# Side-chain chemistry at a minibinder interface with SecB

A site that mixes exposed hydrophobic side chains with polar groups and a strand edge poses a chemical problem: a binder must cover the nonpolar surface while compensating the polar atoms it takes away from water. Here that site belonged to the protein-export chaperone SecB from Flavobacteriaceae, and the binder was a helical protein of 76 residues.

Target sequence: MALSQFQFLGYKILKSIIELDETISENSGLEIGFKTSGTVNKNDLTFDLNLSVIIKNSENTLNIEINSLGNFKFEPVDDIDDISNFFYLNASAILFPYIRAYIGTLTNLSGLKAINLPTLNLTNLAEDLKKNTIILN

Starting binder sequence: NERGEEARSKYGWNRMPKEALIDYLYQISEIFKSPAGKELLKFAERLEAEYDVDEISDEEYIELYEIYEKFLKEQQ

Here is the predicted structure of the unmutated complex.
């Protein structure tokens, strides 16, 4: 009787850049930016989520840029054009842990103390994702 | 068994490492404080407390599936 909203199909890291200045000695004052966008395909009942992360430190000795793609399949809904905020929030909440883990590993393997992304206001991210999502037939 | 296989695959959890699934469950239960959301939080806490166990058993997936189905219904 329960209705499925999503099936996570997997993700890919489409772009991974890390640049360190050789003078880096301590990371403090991180600035972290997020950008989301998406594509709903009504025929395939799929949702593709693009999540981009940019990290810079205040000393400009660290630059990270990660572009990721999350793939989802969802069950038919009554009105695909009136998709709830839960849809976007849920997709973001599924993908984000992978990106957090990826960045922690990337930075640690690059010789840094691992950078662990903070808990985000996923409500704000989901609102932006909804605005940046196109719906295809 | 078929029930365990469905529970682990229906929402794509079989593609998530244990740590990622726990992270997800913490995130959505913090945002949605419904009765089933609270059950998800308790379930995530139990999974995290099993720090020396890397895999989630079929029985655990089945339990999560039942809680998650209730949680999704609450979001209607």
């Amino acid at each position: 009787m329960a209705l499925s909203q999503f099936q996570f199909l997997g993700y890919k890291i489409l772009k991974s850049i890390i640049e360190l200045d050789e003078t880096i000695s301590e990371n403090s004052g991180l600035e972290i930016g997020f950008k989301t966008s998406g594509t709903v395909n009504k025929n395939d009942l799929t949702f593709d989520l693009n999540l981009s992360v940019i990290i810079k430190n205040s000393e400009n000795t660290l630059n990270i840029e990660i572009n990721s793609l999350g793939n989802f399949k969802f069950e038919p809904v009554d009105d695909i054009d009136d998709i709830s905020n839960f849809f976007y929030l849920n997709a973001s909440a599924i993908l984000f842990p992978y990106i957090r883990a990826y960045i922690g590993t990337l930075t640690n393997l690059s010789g840094l103390k691992a950078i662990n992304l903070p808990t985000l206001n996923l409500t704000n991210l989901a609102e932006d994702l909804k605005k940046n999502t196109i719906i295809l037939n | 068994n078929e029930r365990g296989e469905e529970a682990r695959s229906k929402y794509g959890w079989n593609r998530m490492p244990k740590e990622a699934l726990i992270d997800y469950l913490y995130q959505i239960s913090e945002i949605f404080k419904s009765p089933a959301g609270k059950e998800l939080l308790k379930f995530a806490e139990r999974l995290e407390a099993e720090y020396d166990v890397d895999e989630i058993s079929d029985e655990e997936y089945i339990e999560l599936y039942e809680i998650y189905e209730k949680f999704l219904k609450e979001q209607q």

All structures and binding outcomes were computed, and none was measured. Each candidate carried replacements in the running best, initially the starting binder.

## 1. Arg15 to Lys

Binder loop residue Arg15 lay against target Phe8 and Leu9 and hydrogen-bonded to their backbone. The Lys variant's predicted affinity was maintained, and the running best stood. Lysine kept the packing without those bonds, suggesting that they contributed little.

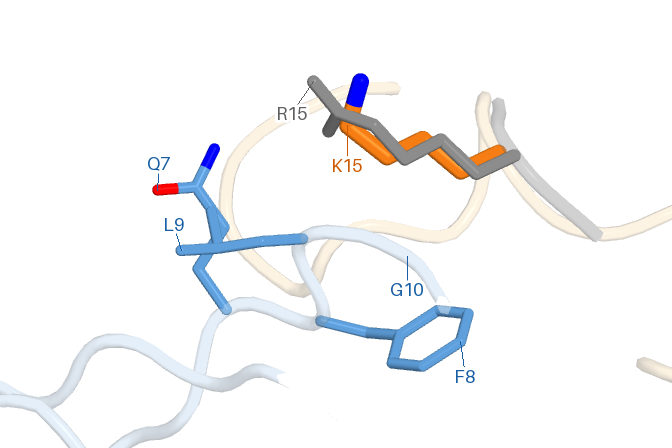
Arg15 to Lys beside target Gln7, Phe8, Leu9 and Gly10, with the old side chain gray, the new one orange and target residues blue. Dashes in these pictures mark polar contacts in a single prediction; only those that persist from model to model count as bonds in the text.

## 2. Ser9 to Thr

Ser9, in the binder's first helix, made a backbone hydrogen bond to target Gln7. Threonine was predicted to leave binding essentially unchanged and was not kept. The bond persisted, presumably because it did not involve the replaced side chain.

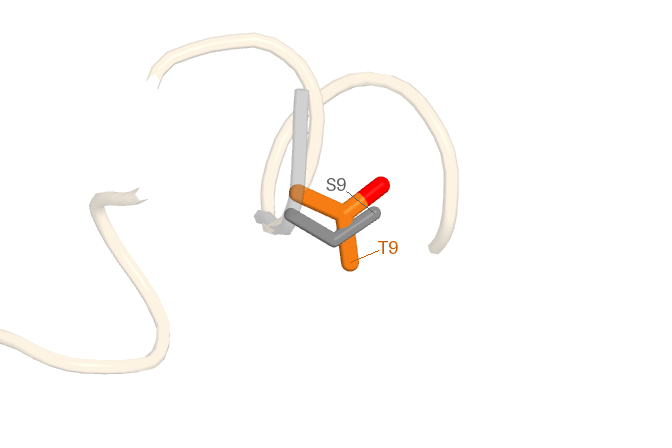
Ser9 to Thr, with no target residue close enough to draw.

## 3. Gln27 to Ile

Gln27, in the binder's second helix, hydrogen-bonded to the target's Ala93 backbone and touched its Leu122. The Ile variant's modelled binding was far stronger, and it became the running best. Isoleucine contacted target Ala93, Pro97, Thr119 and Leu122. A branched hydrocarbon probably suited this largely nonpolar patch better than an amide, which is costly to strip of water.

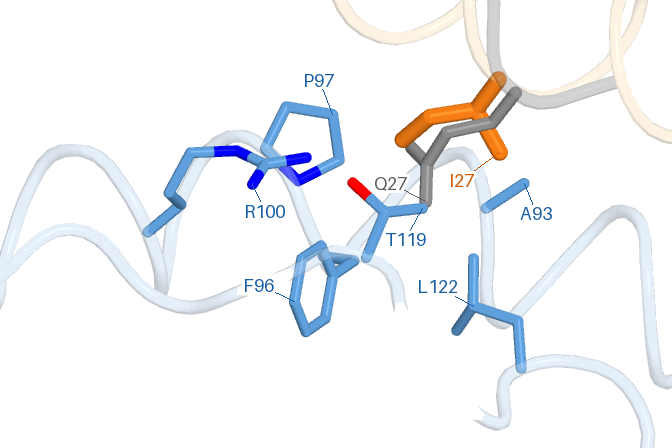
Gln27 to Ile among target Ala93, Pro97, Thr119 and Leu122.

## 4. Phe32 to Leu and Tyr68 to Ala

Binder loop residue Phe32 rested on target Phe86 and Leu89, while Tyr68, in the binder's fourth helix, hydrogen-bonded to target Asn90. With both replaced, the candidate matched the running best in predicted binding and was set aside. Neither new residue held a steady contact, but new backbone bonds to target Phe6 and Asn90 may have compensated.

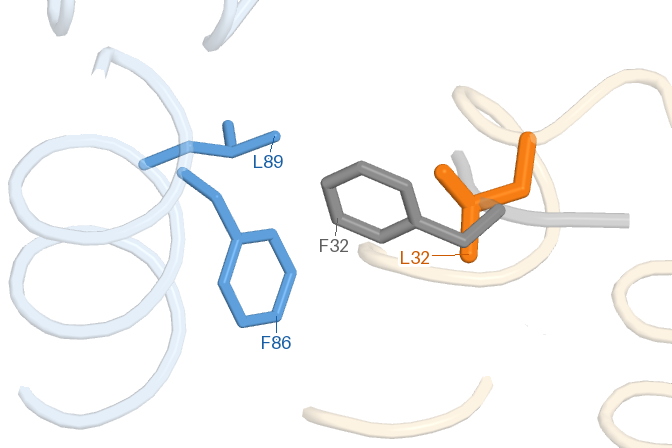
Phe32 to Leu near target Phe86 and Leu89.

## 5. Tyr24 to Lys

Tyr24, in the binder's second helix, covered target Asn90, Ala93 and Ile94 and hydrogen-bonded to that asparagine. Lysine severely impaired predicted binding and was discarded. No reliable bound arrangement emerged, although a flexible, charged chain would plausibly substitute poorly for a ring bearing a hydroxyl.

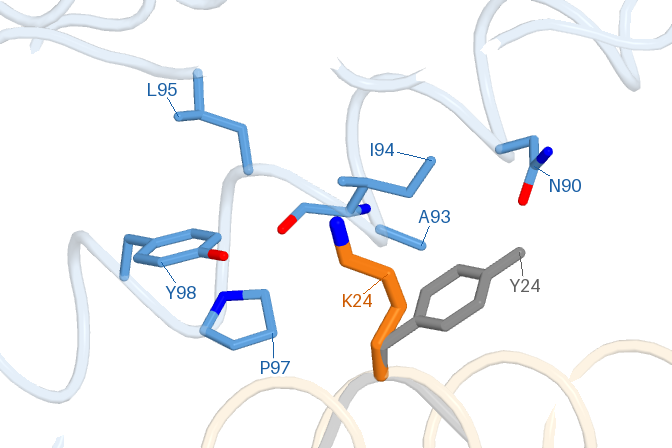
Tyr24 to Lys, laid onto the earlier design's pose, near target Asn90, Ala93 and Ile94.

## 6. Asp23 to Leu

Asp23, on the same binder helix, touched target Pro97 and formed a salt bridge with target Arg100. The Leu variant's predicted affinity fell sharply, and aspartate stayed. Leucine still reached the proline but could not pair with the arginine, the likely cause. Binder Ile27, Ile31 and Tyr68 also lost contacts.

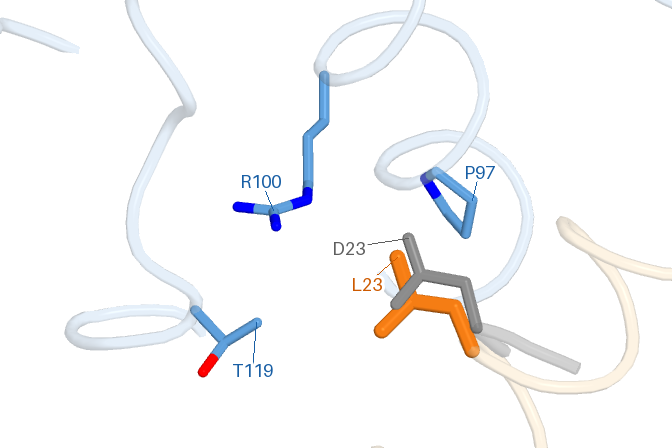
Asp23 to Leu beside target Pro97, Arg100 and Thr119.

## 7. Ala20 to Ser and Asp23 to Met

In the binder's second helix, Ala20 touched target Tyr98, and Asp23 engaged target Pro97 and Arg100. Together, the replacements were predicted to give a much poorer binder and were dropped. The complex could not be modelled with confidence. Removing the acid again offered an explanation, though serine may have contributed.

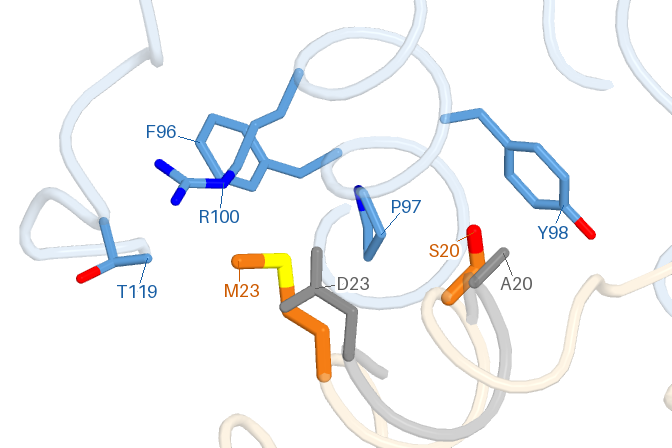
Ala20 to Ser and Asp23 to Met near target Pro97, Tyr98 and Arg100.

## 8. Arg15 to Lys and Ala20 to Ile

Binder Arg15 lay against target Phe8 and Leu9, and binder Ala20 against target Tyr98. This candidate's computed binding was stronger than that of the running best, and both replacements were carried forward. Lysine preserved the packing, while isoleucine spanned target Pro97 and Tyr98. Added nonpolar coverage may have helped, but neither replacement was isolated in this background.

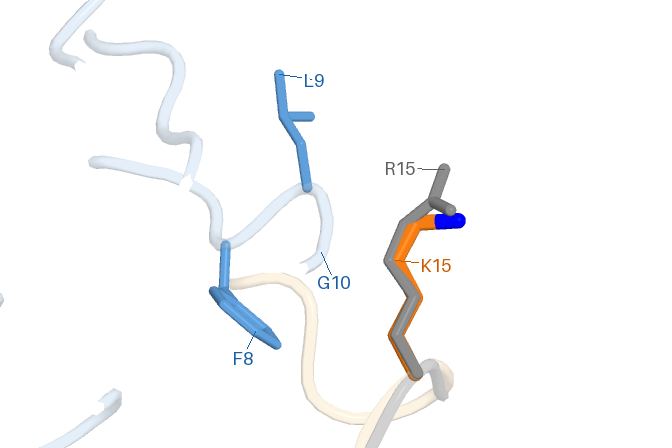
Arg15 to Lys beside target Phe8, Leu9 and Gly10.

## 9. Ser9 to Thr

Binder Ser9 still bonded through its backbone to target Gln7. With threonine in place, the candidate was predicted to match the running best, so serine remained. The bond again survived, consistent with a backbone role.

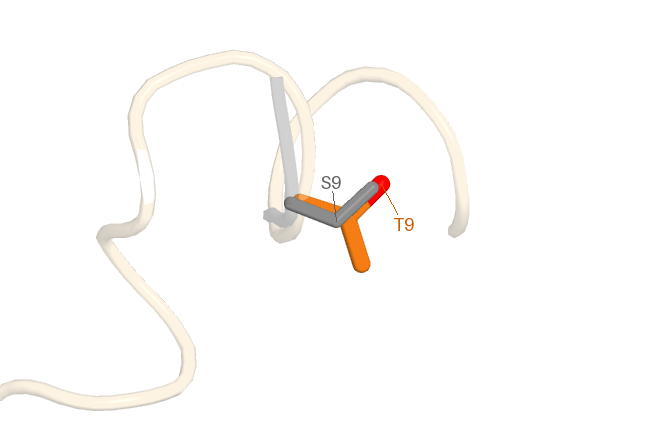
Ser9 to Thr, with no target residue in drawing range.

## 10. Lys15 to Glu and Tyr24 to Phe

Binder Lys15 contacted target Phe8, Leu9 and Tyr98, while binder Tyr24 engaged target Asn90, Ala93 and Ile94. Swapped into the running best, the pair greatly impaired modelled binding and was rejected. Glutamate only grazed target Tyr98, and phenylalanine lost both the bond and the packing with target Asn90. Either the charge reversal or the missing hydroxyl could have been responsible.

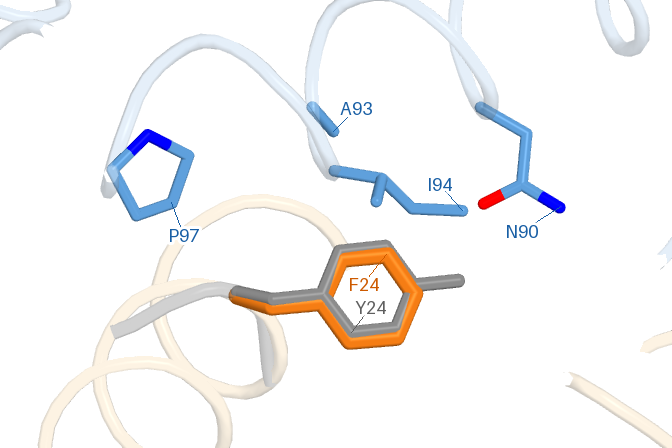
Tyr24 to Phe near target Asn90, Ala93 and Ile94.

## 11. Glu30 to Asp and Leu41 to Lys

Glu30 and Leu41, in the binder's second and third helices, had no persistent target contact. The variant's predicted affinity increased, making it the running best. Neither new residue engaged the target steadily, so the contacts did not explain the gain.

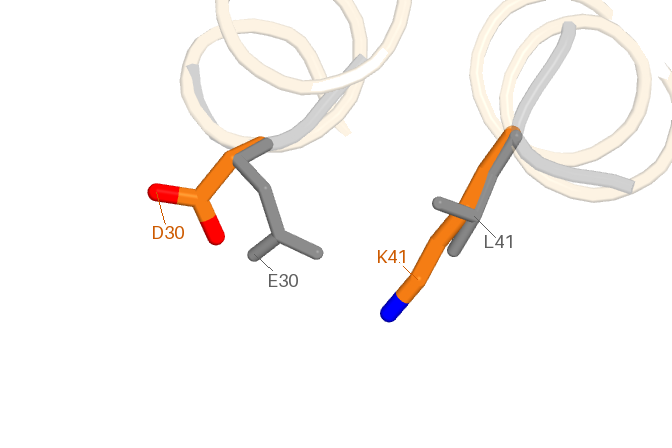
Glu30 to Asp and Leu41 to Lys, with no target residue near enough to show.

## 12. Phe43 to Leu

Phe43, in the binder's third helix, lacked a steady target partner. Leucine was predicted to leave binding about the same and was not adopted. It likewise stayed off the interface, although binder Lys15 lost its packing against target Phe8.

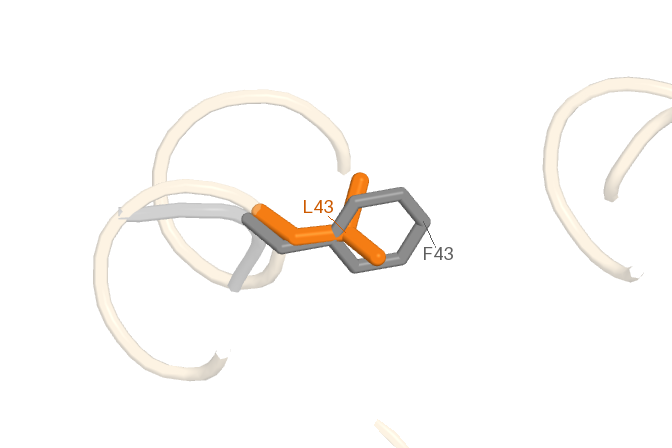
Phe43 to Leu, with no target residue in drawing range.

## 13. Tyr24 to Phe

Binder Tyr24 packed against target Asn90, Ala93 and Ile94 and hydrogen-bonded to the asparagine. The Phe variant's computed binding was far weaker, and tyrosine was retained. The ring kept its packing but lost the bond, while binder Leu72 slipped from target Gln5. Since only the hydroxyl had been removed, its hydrogen bond appeared important.

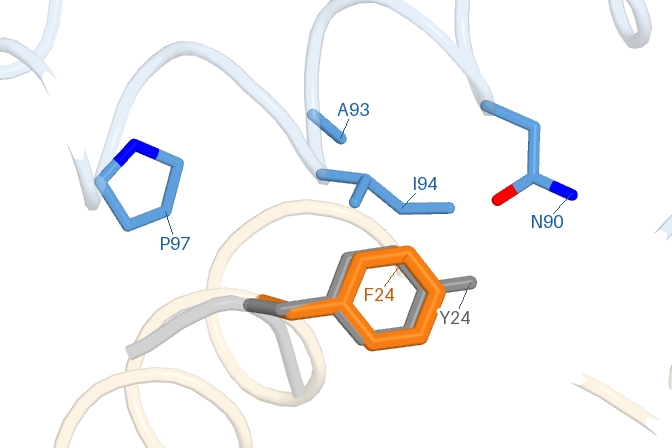
Tyr24 to Phe against target Asn90, Ala93, Ile94 and Pro97.

## 14. Asp23 to Gln and Ile27 to Phe

Binder Asp23 paired with target Arg100, and binder Ile27 now rested on target Ala93 and Pro97. With both replaced, the candidate fell far below the running best in predicted binding and was discarded. Glutamine hydrogen-bonded to the arginine, phenylalanine added target Phe96, Thr119 and Leu122, and binder Tyr68 lost its bond to target Asn90. The missing charge, the bulkier ring or both may have outweighed the wider contact.

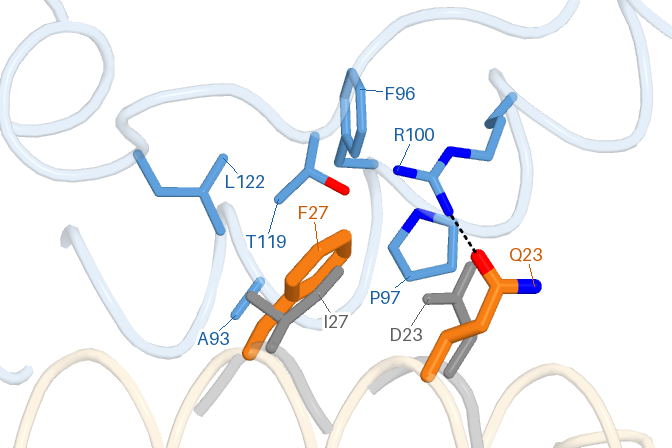
Asp23 to Gln and Ile27 to Phe among target Ala93, Phe96, Pro97 and Arg100.

## 15. Ser9 to Thr and Ile22 to Val

Binder Ser9 bonded to target Gln7, whereas Ile22, in the binder's second helix, had no lasting target contact. Predicted affinity was maintained, and neither replacement was kept. Threonine preserved the backbone bond and valine gained no partner, consistent with an undisturbed interface.

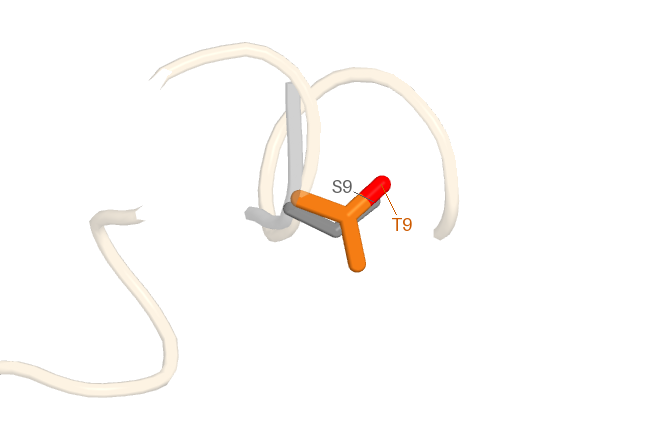
Ser9 to Thr, with no target residue near enough to show.

## 16. Glu50 to Asn and Glu60 to Gln

Neither Glu50, in a binder loop, nor Glu60, in its fourth helix, touched the target steadily. The replacements were predicted to leave binding essentially unchanged and were not retained. Both amides also stayed clear, suggesting that these charges mattered little.

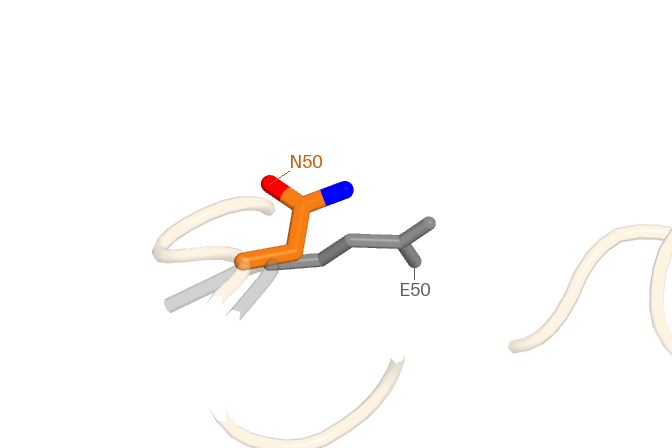
Glu50 to Asn, with no target residue close enough to draw.

## 17. Ile20 to Ala and Phe71 to Ile

Binder Ile20 covered target Pro97 and Tyr98, and Phe71, in the binder's fourth helix, met target Phe86. Modelled binding was weaker than that of the running best, which stood. Alanine reached only the tyrosine, isoleucine made no steady contact, and backbone bonding along the target strand shifted toward its Phe6. Reduced packing at either position could have explained the decline.

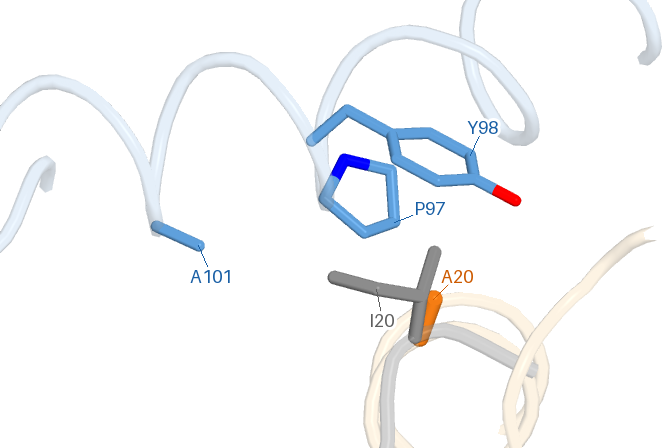
Ile20 to Ala near target Pro97, Tyr98 and Ala101.

## 18. Tyr24 to Leu

Binder Tyr24 bonded to target Asn90 and lay across target Ala93 and Ile94. With leucine in place, the binder was predicted to underperform by a wide margin, so tyrosine stayed. Leucine kept the nonpolar partners but lost the asparagine, and binder loop contacts with target Phe8 and Leu9 thinned. Hydrophobicity alone again seemed insufficient.

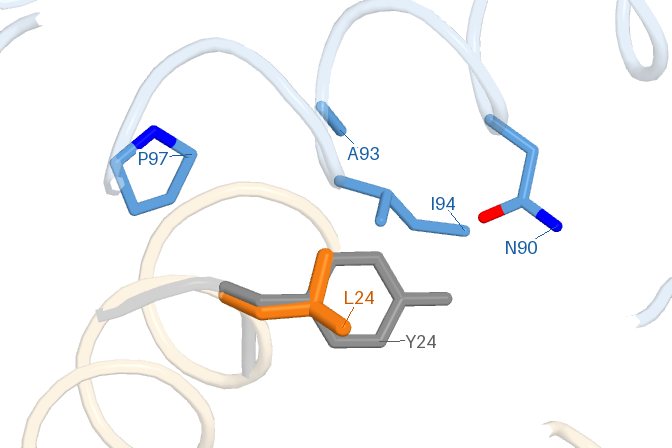
Tyr24 to Leu beside target Asn90, Ala93 and Ile94.

## 19. Met16 to Ile and Tyr68 to Phe

Binder loop residue Met16 touched target Phe8, and binder Tyr68 hydrogen-bonded to target Asn90. The replacements severely impaired predicted binding and were rejected. Isoleucine merely brushed target Tyr98, phenylalanine had no steady partner, and binder Lys15 lost its contacts. Because candidate 4 had tolerated losing Tyr68, loop disruption by the branched isoleucine was plausible, though not isolated.

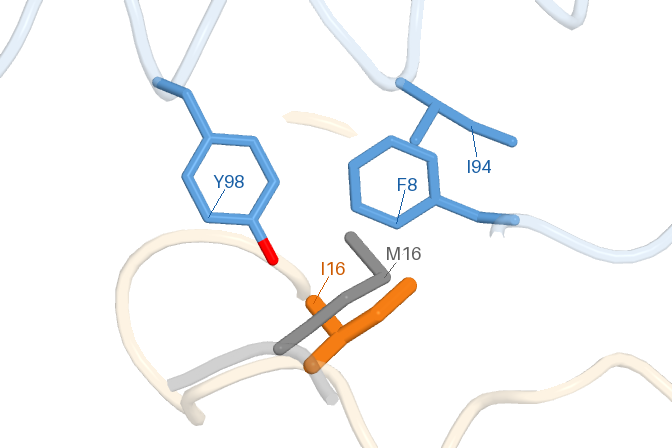
Met16 to Ile near target Phe8, Ile94 and Tyr98.

## The final design and the preferences of the site

Candidate 11 was the overall best, with far stronger predicted binding than the start and a confidently modelled interface. It carried Arg15 to Lys, Ala20 to Ile, Gln27 to Ile, Glu30 to Asp and Leu41 to Lys.

Final binder sequence: NERGEEARSKYGWNKMPKEILIDYLYIISDIFKSPAGKELKKFAERLEAEYDVDEISDEEYIELYEIYEKFLKEQQ

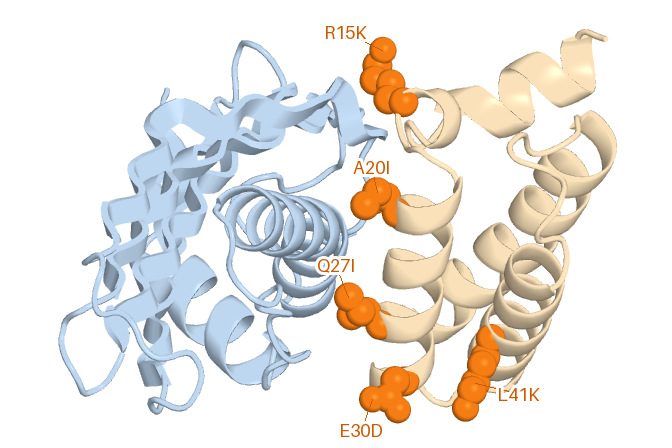
The final complex, with the target pale blue, the binder pale orange and side chains differing from the start as orange spheres.

The predictions favored an interface centred on the binder's second helix, with isoleucine at 27 against target Ala93 and Pro97, tyrosine at 24 bonding to target Asn90, and aspartate at 23 pairing with target Arg100. Paired replacements gave more tentative support to binder Ile20 over target Pro97 and Tyr98, binder Phe71 against target Phe86, and a binder loop with lysine or arginine at 15 and methionine at 16 beside target Phe8. Binder Asp30 and Lys41 were favored together for no evident reason. The changes to avoid were those that removed the tyrosine at 24 or the negative charge at 23, since every such candidate was predicted to bind far more weakly, even when its nonpolar packing survived.